# What Does an OmpA Family Protein Ask of a Nanobody?

Target, an OmpA family protein from Pseudomonadota: MMRRAAFGAALAASALSACAGPSLLLLDNEDGSSEGALAVIDEGCGNPDGSTIAGSFTRTKLTGCAPRPKGVGADGLKPDERALINDLPPPPARFIMYFVPDTTDLAPGSEGMIEALDRHFKARPGAEIEIIGYTDTVGKADYNLVLSQKRAEEIKGRLVQMGFPTGVITTTGRGETELRFPTPDETENGGNRRVEIIVR

Starting nanobody: QVQLVESGGGLVQAGGSLRLSCAASRSDFNILAAGWYRQAPGKQRELVADIIGERPPKYADSVKGRFTIARDNAKNTAYLQMNSLKPEDTAVYYCNARGPSNGGRELWGQGTQVTVSS

Computed backbone of the complex, before any changes:
Amino acid sequence: MMRRAAFGAALAASALSACAGPSLLLLDNEDGSSEGALAVIDEGCGNPDGSTIAGSFTRTKLTGCAPRPKGVGADGLKPDERALINDLPPPPARFIMYFVPDTTDLAPGSEGMIEALDRHFKARPGAEIEIIGYTDTVGKADYNLVLSQKRAEEIKGRLVQMGFPTGVITTTGRGETELRFPTPDETENGGNRRVEIIVR
Amino acid sequence: QVQLVESGGGLVQAGGSLRLSCAASRSDFNILAAGWYRQAPGKQRELVADIIGERPPKYADSVKGRFTIARDNAKNTAYLQMNSLKPEDTAVYYCNARGPSNGGRELWGQGTQVTVSS
């Protein structure tokens, strides 16, 4: 008389469905740092500030009103999580090129950066390039917006002449915003007169 | 959208003068940078003159001393004064302009023909 197998299988299937809520796995940043954090805000929980999830290689169930991160370490990753992480694209490559003041002329030493940029682009099928122009704080903000955009477009033009496809390159001028080295207004700084190039 | 409207092209005898104008179609487009380019038949487009902000203009070597670029902020217009014109100045002339309202991105005119007869 077979009285044991059918009853246990039905209970296990129901219990698994009831327990499979969403969860969050927090990893290192792309640069290897462990300083990422997320805020969980659920207006129905009576905590208007929300809760913070921090700590790399933690898993947090997102059920209930008090999320609790649990450390799992790299060894505690599930096979499907490992497969997703292994399928991530390589981290973006970042390049910085500096300018002669008030010009679109590159400062000396930028040729080696262009060669490195080309190697990184050719190593990445389907790569895209973002070029972001910046200025120091000398001059008017509207003028610096225009100058920074023109700097980014000058670099795009050089890349296109080297055979880079036009359609994969975007340009943005940020003017005197997002200073690499904080300065007061109307301050010369060669470290702020730059483009940043991101190959993804 | 903002458009650039070019005028002042035409036929002139060698040694003559023309003044090209390039105006933005909207008064709230502030021209902070402008350039003039030209393309002769069978040649690549080349920079003629370029001005950005309050800096001294740049000129192609072939036009230095004969051509003058200027901006008029009140009229939202860029100009190219062309003096002592030569037959080799014959080309389609294109204006280019930039301002903060388009994120500093370039706008182009449709081009205007300049023909210098001998």

Both chains are numbered sequentially, not by an antibody scheme. The structures and binding outcomes here are all computed from predicted interfaces; none has been measured.

The nanobody sits mainly against a target helix, touching Asp142, Tyr143, Val146, Gln149, Lys150 and Glu153, and it also reaches Asp102 in a target loop. From the binder's first CDR loop, Leu32 rests on Asp142 and Val146. From the second, Asp50 forms a salt bridge with Lys150, Ile52 covers Tyr143 and Lys150, and Arg55 holds Asp102. The third supplies Arg98, Pro100, Arg105 and Glu106. Each design below changes the working design, the best so far.

## Arg55 to Asp, Arg98 to Tyr, Gly99 to Ser

What happens when two binder arginines go at once? Arg55 packs against target Asp102 and hydrogen-bonds to its backbone. Arg98 pairs with Glu153 and lies on Val146 and Lys150, close to the latter's like charge. Gly99 only grazes Val146.

Predicted binding is far weaker, so the starting nanobody remains the working design. The model offers no trustworthy placement, leaving the new contacts unreadable. One likely problem is Asp55, which would bring a negative charge towards the target's own Asp102.

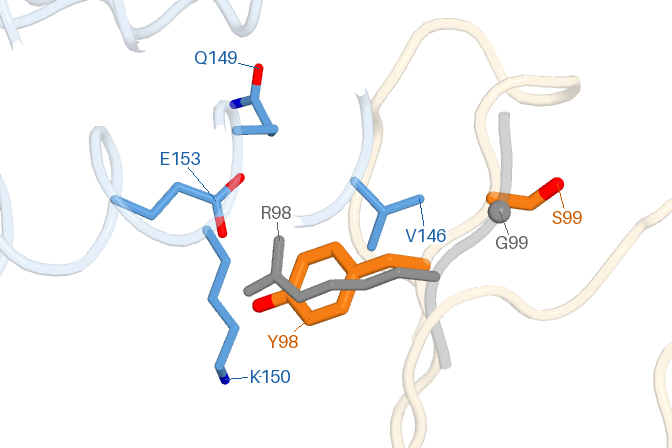
Arg98 to Tyr and Gly99 to Ser, laid onto the earlier pose, with old side chains gray, new ones orange, and target Val146, Gln149, Lys150 and Glu153 blue. These views use one predicted model apiece and draw its polar contacts as dashes; a bond that most other predictions lack is treated as absent in the text.

## Leu32 to Ile, Gly104 to Ser, Arg105 to Lys

Can three modest replacements pass unnoticed? Leu32 packs on target Asp142 and Val146, Gly104 lightly meets Val146 and Gln149, and Arg105 lies against Gln149.

They do not: predicted affinity is much lower, and the working design stands. The interface can't be placed with confidence. Leucine and isoleucine are both nonpolar, and arginine and lysine are both positive, so the contacts don't explain the size of the loss.

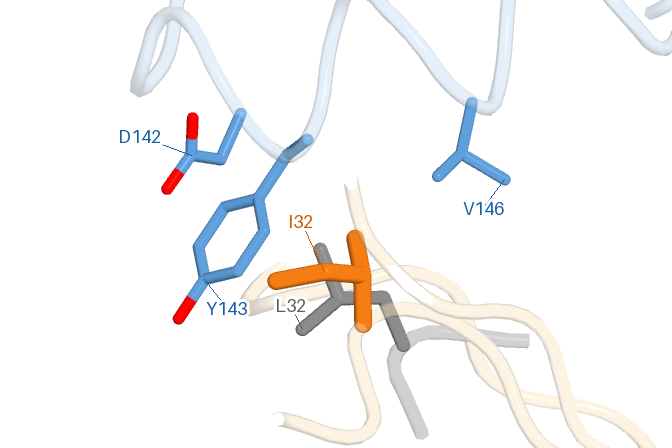
Leu32 to Ile beside target Asp142, Tyr143 and Val146.

## Ile52 to Phe, Arg105 to Lys

Would an aromatic ring serve better in the second loop? Ile52 touches target Tyr143 and Lys150. Alongside it, Arg105, packed on Gln149, becomes lysine.

Computed binding goes up, and both replacements are carried forward. Phe52 keeps the old contacts and adds Val146 and Leu147. Lys105 stays on Gln149 and gains a side-chain hydrogen bond to the backbone of Thr171. Elsewhere, Arg55 gains a salt bridge with Asp102, while Asp50 loses its own with Lys150. The larger nonpolar surface of Phe52 probably helps, though the pair was only tried together.

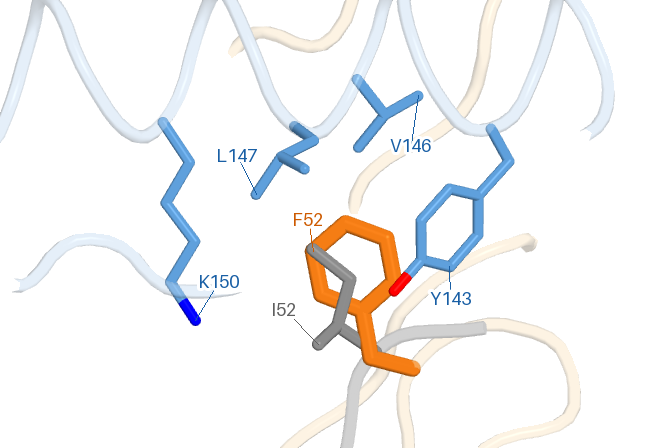
Ile52 to Phe beside target Tyr143, Val146, Leu147 and Lys150.

## Phe52 to Trp, Pro100 to Ile

If one ring suits position 52, does a bigger one suit it too? Phe52 covers target Tyr143, Val146, Leu147 and Lys150. In the third loop, Pro100, which rests on Asp142, changes to isoleucine.

This pair is predicted to weaken binding severely, and neither replacement is kept. No reliable pose emerges. Tryptophan may simply be too large for the space phenylalanine fills, but the change at Pro100 could be equally to blame.

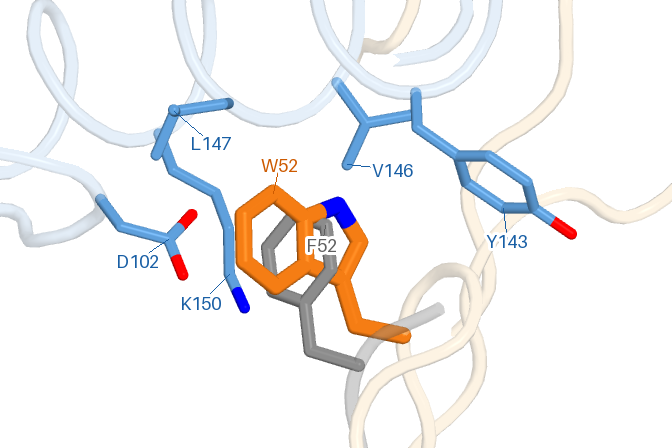
Phe52 to Trp beside target Asp102, Tyr143, Val146, Leu147 and Lys150.

## Arg98 to Met, Pro100 to Ser

Can the third loop give up both a charge and a ring? Arg98 packs on target Val146 and Lys150 and pairs with Glu153; Pro100 sits against Asp142.

Predicted affinity is far lower, and the working design is unchanged. Its new contacts cannot be read with any confidence. Serine offers less nonpolar surface than proline, which may cost packing at Asp142, yet nothing here separates the two replacements.

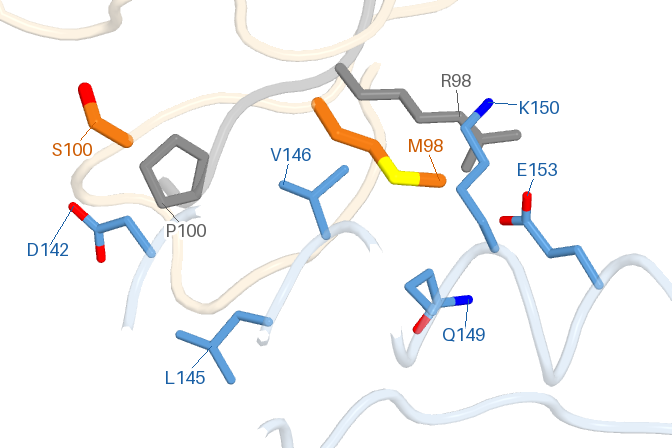
Arg98 to Met and Pro100 to Ser beside target Asp142, Leu145, Val146, Gln149, Lys150 and Glu153.

## Arg55 to Lys, Arg98 to Met, Glu106 to Leu

What if the negative Glu106, close to the target's negative Glu153, becomes nonpolar? Two arginines change with it: Arg55, which binds Asp102, and Arg98, which packs on Val146 and Lys150 and pairs with Glu153.

Predicted binding is stronger, and all three replacements enter the working design. Lys55 keeps every contact with Asp102. Met98 packs on Val146, Gln149 and Lys150, and Leu106 now packs on Glu153. Leu32 adds Tyr143 and Asp50 regains its salt bridge with Lys150, while Lys105 loses its contacts with Gln149 and Thr171. Relief of the repulsion between Glu106 and Glu153 is a plausible contributor, though not an isolated one.

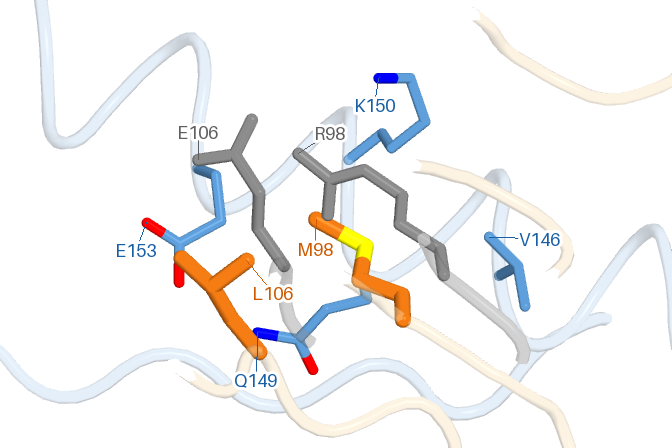
Arg98 to Met and Glu106 to Leu beside target Val146, Gln149, Lys150 and Glu153.

## Met98 to Tyr, Leu106 to Arg

Should position 106 go further and carry a positive charge? Leu106 packs on target Glu153. Met98, on Val146, Gln149 and Lys150, becomes tyrosine at the same time.

Computed binding hardly moves, and the working design stays as it was. Tyr98 keeps its predecessor's contacts and adds Glu153, with which Arg106 forms a salt bridge. Leu32 trades Tyr143 for Asp142, Ala33 meets Lys150, and Lys105 recovers its hydrogen bond to the backbone of Thr171. Opposite charges suit each other here, but the pairing seems to bring no net gain.

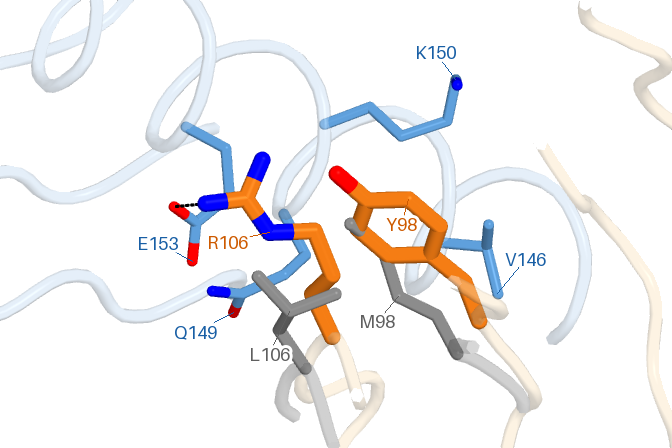
Met98 to Tyr and Leu106 to Arg beside target Val146, Gln149, Lys150 and Glu153.

## Phe52 to Val, Lys105 to Arg, Leu106 to Ile

Does position 52 need a ring, or will any nonpolar side chain do? Phe52 spans target Tyr143, Val146, Leu147 and Lys150. Lys105 makes only slight contact with Gln149, and Leu106 packs on Glu153.

The trio is predicted to weaken binding greatly, so nothing carries over. The model can't settle on a pose. Valine is much smaller than phenylalanine and probably covers less of the helix, although its two companions may share the blame.

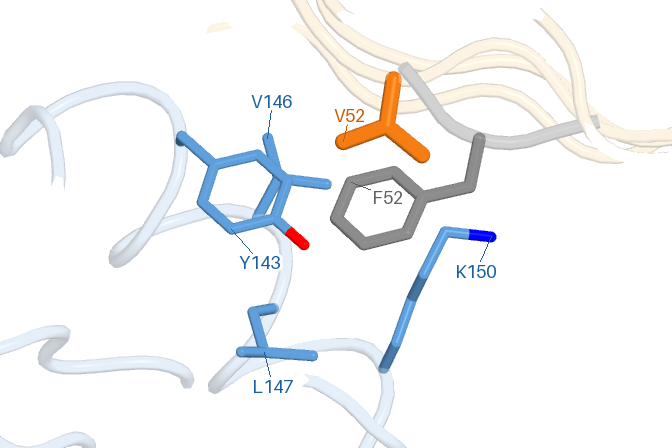
Phe52 to Val beside target Tyr143, Val146, Leu147 and Lys150.

## Lys55 to Arg, Leu106 to Gln

Lysine and arginine share a charge, so are they interchangeable at position 55? Lys55 packs on target Asp102, pairs with it and hydrogen-bonds to its backbone. Leu106, on Glu153, becomes polar glutamine.

Predicted affinity falls a long way, and the working design holds. Arg55 now makes only glancing contact with Asp102, Thr103, Thr104 and Leu147. Gln106 does reach Gln149 and Glu153, hydrogen-bonding to the latter, and Gln44 gains contacts with Phe164, Pro165 and Thr166. Losing the charge pairing at Asp102 may outweigh these gains.

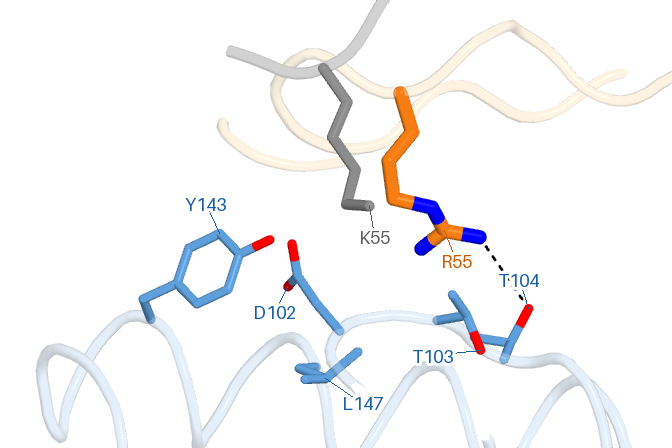
Lys55 to Arg beside target Asp102, Thr103, Thr104, Tyr143 and Leu147.

## Phe52 to Ile, Lys55 to Arg, Leu106 to Gln

What if the same two replacements come with the starting residue, isoleucine, at position 52? Phe52 would give up a surface shared with target Tyr143, Val146, Leu147 and Lys150; Lys55 holds Asp102 and Leu106 lies on Glu153.

Predicted binding is far weaker, and the working design survives intact. No dependable contacts can be listed. Isoleucine has less nonpolar surface than phenylalanine, but arginine and glutamine already fare badly together without it.

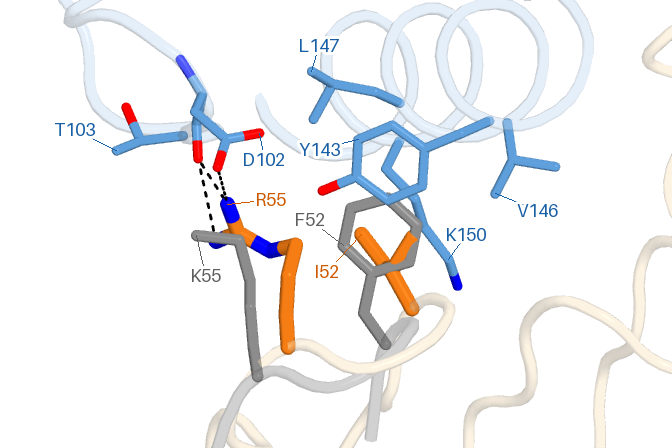
Phe52 to Ile and Lys55 to Arg beside target Asp102, Thr103, Tyr143, Val146, Leu147 and Lys150.

## Phe52 to Leu, Lys55 to Arg

How does leucine compare at position 52? Phe52 touches target Tyr143, Val146, Leu147 and Lys150, and Lys55 again gives way to arginine at Asp102.

Computed binding goes down, plainly but not drastically, and neither replacement is adopted. Leu52 keeps Tyr143 and Lys150 but loses Val146 and Leu147. Arg55 retains the salt bridge and hydrogen bond at Asp102 without the packing, and Leu32 lets go of Tyr143. Leucine's smaller side chain likely leaves more of the helix uncovered.

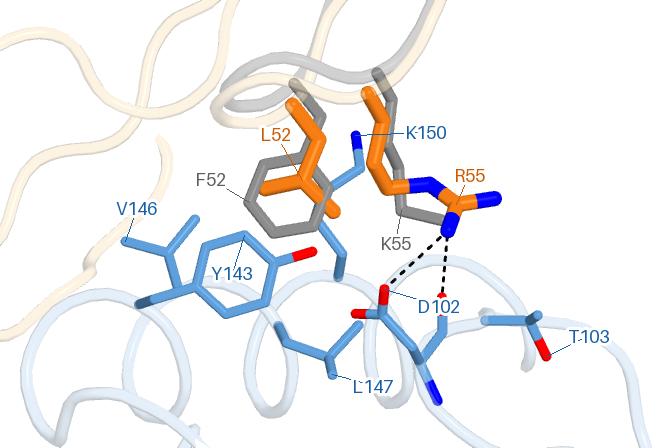
Phe52 to Leu and Lys55 to Arg beside target Asp102, Thr103, Tyr143, Val146, Leu147 and Lys150.

## Asp50 to Lys, Phe52 to Leu, Leu106 to Ile

What does reversing the charge at position 50 do? Asp50 forms a salt bridge with target Lys150. Phe52 packs on that lysine as well as Tyr143, Val146 and Leu147, and Leu106 packs on Glu153.

Predicted affinity is drastically lower, leaving the working design in place. The pose is too uncertain to interpret. Lys50 would face Lys150 with a like charge, a probable penalty, though the other two replacements may add to it.

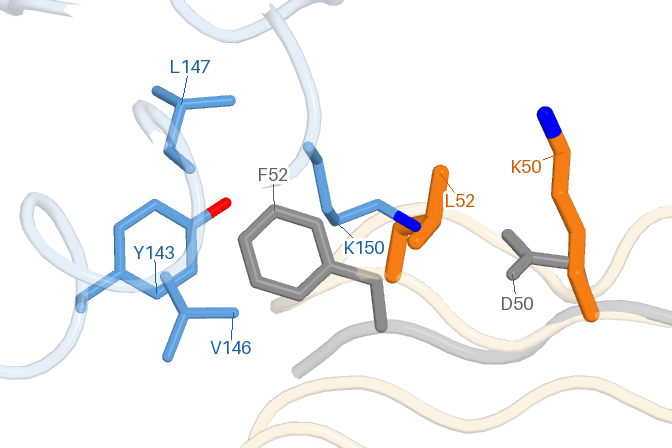
Phe52 to Leu and Asp50 to Lys, laid onto the earlier pose beside target Tyr143, Val146, Leu147 and Lys150.

## Asp50 to Ser, Phe52 to Thr, Leu106 to Phe

And if the charge at position 50 is merely removed? Asp50 pairs with target Lys150, Phe52 covers Tyr143, Val146, Leu147 and Lys150, and Leu106 meets Glu153.

This combination is predicted to weaken binding by a large margin, and it is set aside. Again there is no believable arrangement to inspect. Ser50 cannot form a salt bridge with Lys150, which may matter, but small, polar Thr52 is an equally reasonable suspect.

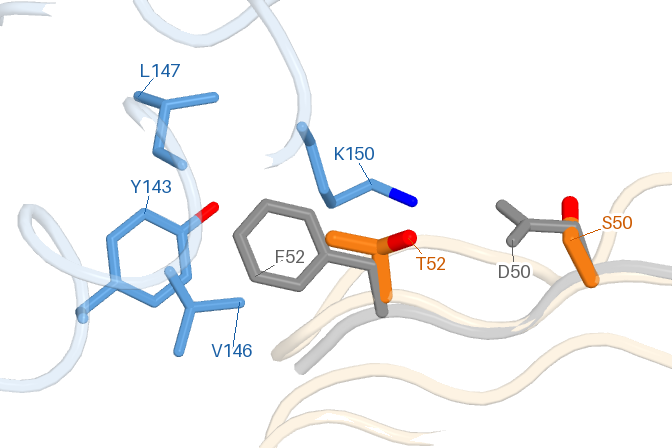
Phe52 to Thr and Asp50 to Ser, laid onto the earlier pose beside target Tyr143, Val146, Leu147 and Lys150.

## Leu32 to Trp, Phe52 to Leu

Could a large ring in the first loop make up for a smaller residue in the second? Leu32 packs on target Tyr143 and Val146; Phe52 packs on both of these, plus Leu147 and Lys150.

Predicted binding is far weaker, and the working design keeps both old residues. The placement can't be trusted. Trp32 may be too bulky beside the helix, but the swap at position 52 prevents a clean verdict.

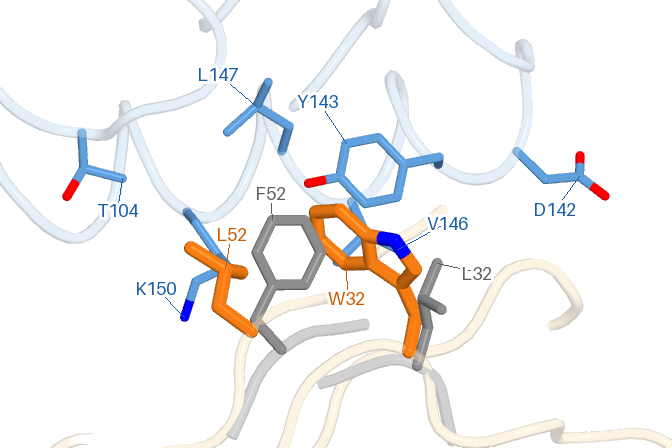
Phe52 to Leu and Leu32 to Trp, laid onto the earlier pose beside target Thr104, Asp142, Tyr143, Val146, Leu147 and Lys150.

## Phe29 to Tyr, Gly99 to Ser

Can residues that hardly meet the target matter? Phe29, in the first loop, has no steady contact with it, and Gly99, in the third, only skims Val146.

Predicted affinity is higher, and both replacements join the working design. Yet Tyr29 still has no steady contact, Ser99 touches Val146 as lightly as before, and Leu32 loses Tyr143 while Lys55 loses its packing on Asp102. The contacts do not explain the gain.

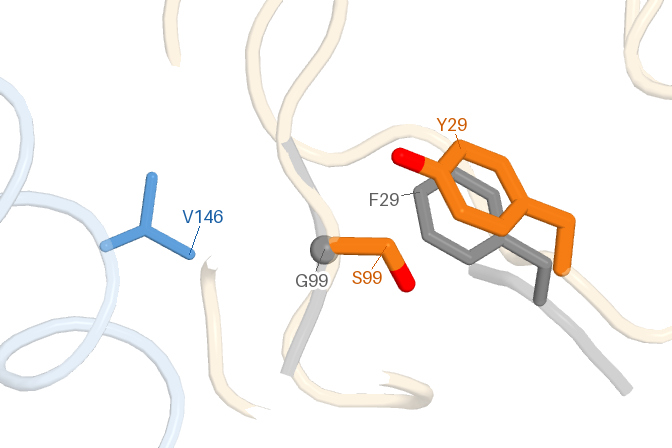
Gly99 to Ser and Phe29 to Tyr, with target Val146 drawn.

## Phe52 to Tyr, Pro100 to Asn

Will position 52 accept a ring with a hydroxyl? Phe52 lies on target Tyr143, Val146, Leu147 and Lys150, and Pro100, against Asp142, becomes asparagine.

Computed binding drops sharply, so both replacements are rejected. The binder settles in a different pose: Tyr52 packs on Pro165, Gly167 and Val168, while Asn100 just reaches Pro125 and Gly126. Tyrosine's added polarity may suit the original nonpolar contacts less well, but Asn100 could also drive the shift.

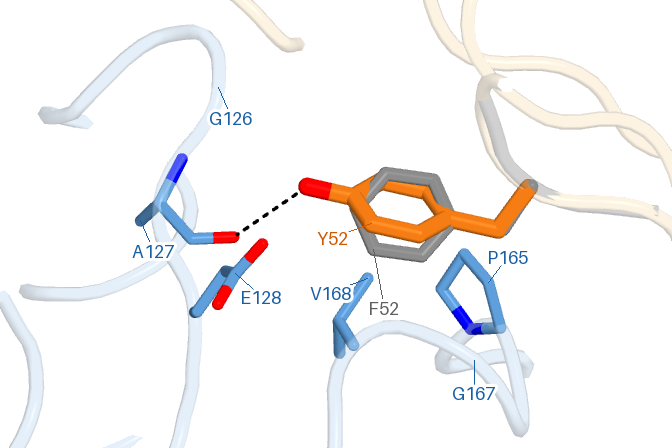
Phe52 to Tyr, with the old binder laid onto the new pose beside target Gly126, Ala127, Glu128, Pro165, Gly167 and Val168.

## The Best Design and What the Target Wants

The best design is the one that gained Tyr29 and Ser99. Its predicted binding is far stronger than the starting nanobody's, and its modelled interface is moderately confident.

Final nanobody: QVQLVESGGGLVQAGGSLRLSCAASRSDYNILAAGWYRQAPGKQRELVADIFGEKPPKYADSVKGRFTIARDNAKNTAYLQMNSLKPEDTAVYYCNAMSPSNGGKLLWGQGTQVTVSS

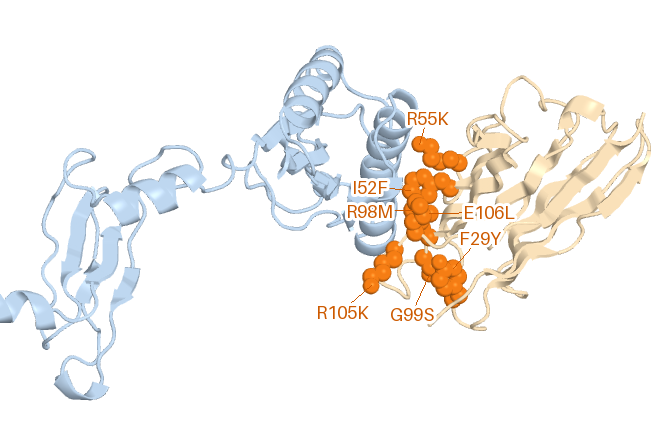
The whole final complex, with the target pale blue, the binder pale orange, and side chains that differ from the start shown as orange spheres.

What, then, do the predictions favor? At position 52, phenylalanine, spread over Tyr143, Val146, Leu147 and Lys150. Tryptophan, tyrosine, leucine, isoleucine, valine and threonine all appear in losing designs, though always with company. At position 50, keep a negative charge for Lys150; lysine and serine appear only in steep losses. At position 55, favor a positive charge for Asp102. Lysine is the safer choice, as arginine worked earlier but accompanied losses later.

Position 98 is more tolerant: methionine packs well on Val146, Gln149 and Lys150, and tyrosine held level alongside Arg106. At position 106, leucine works against Glu153 and arginine is a possible alternative, while glutamate risks repulsion. Keep Leu32 and Pro100, since every design that replaced either one did far worse, even if no test isolates them. Tyr29 and Ser99 are worth keeping too, but as a computed gain still without an explanation.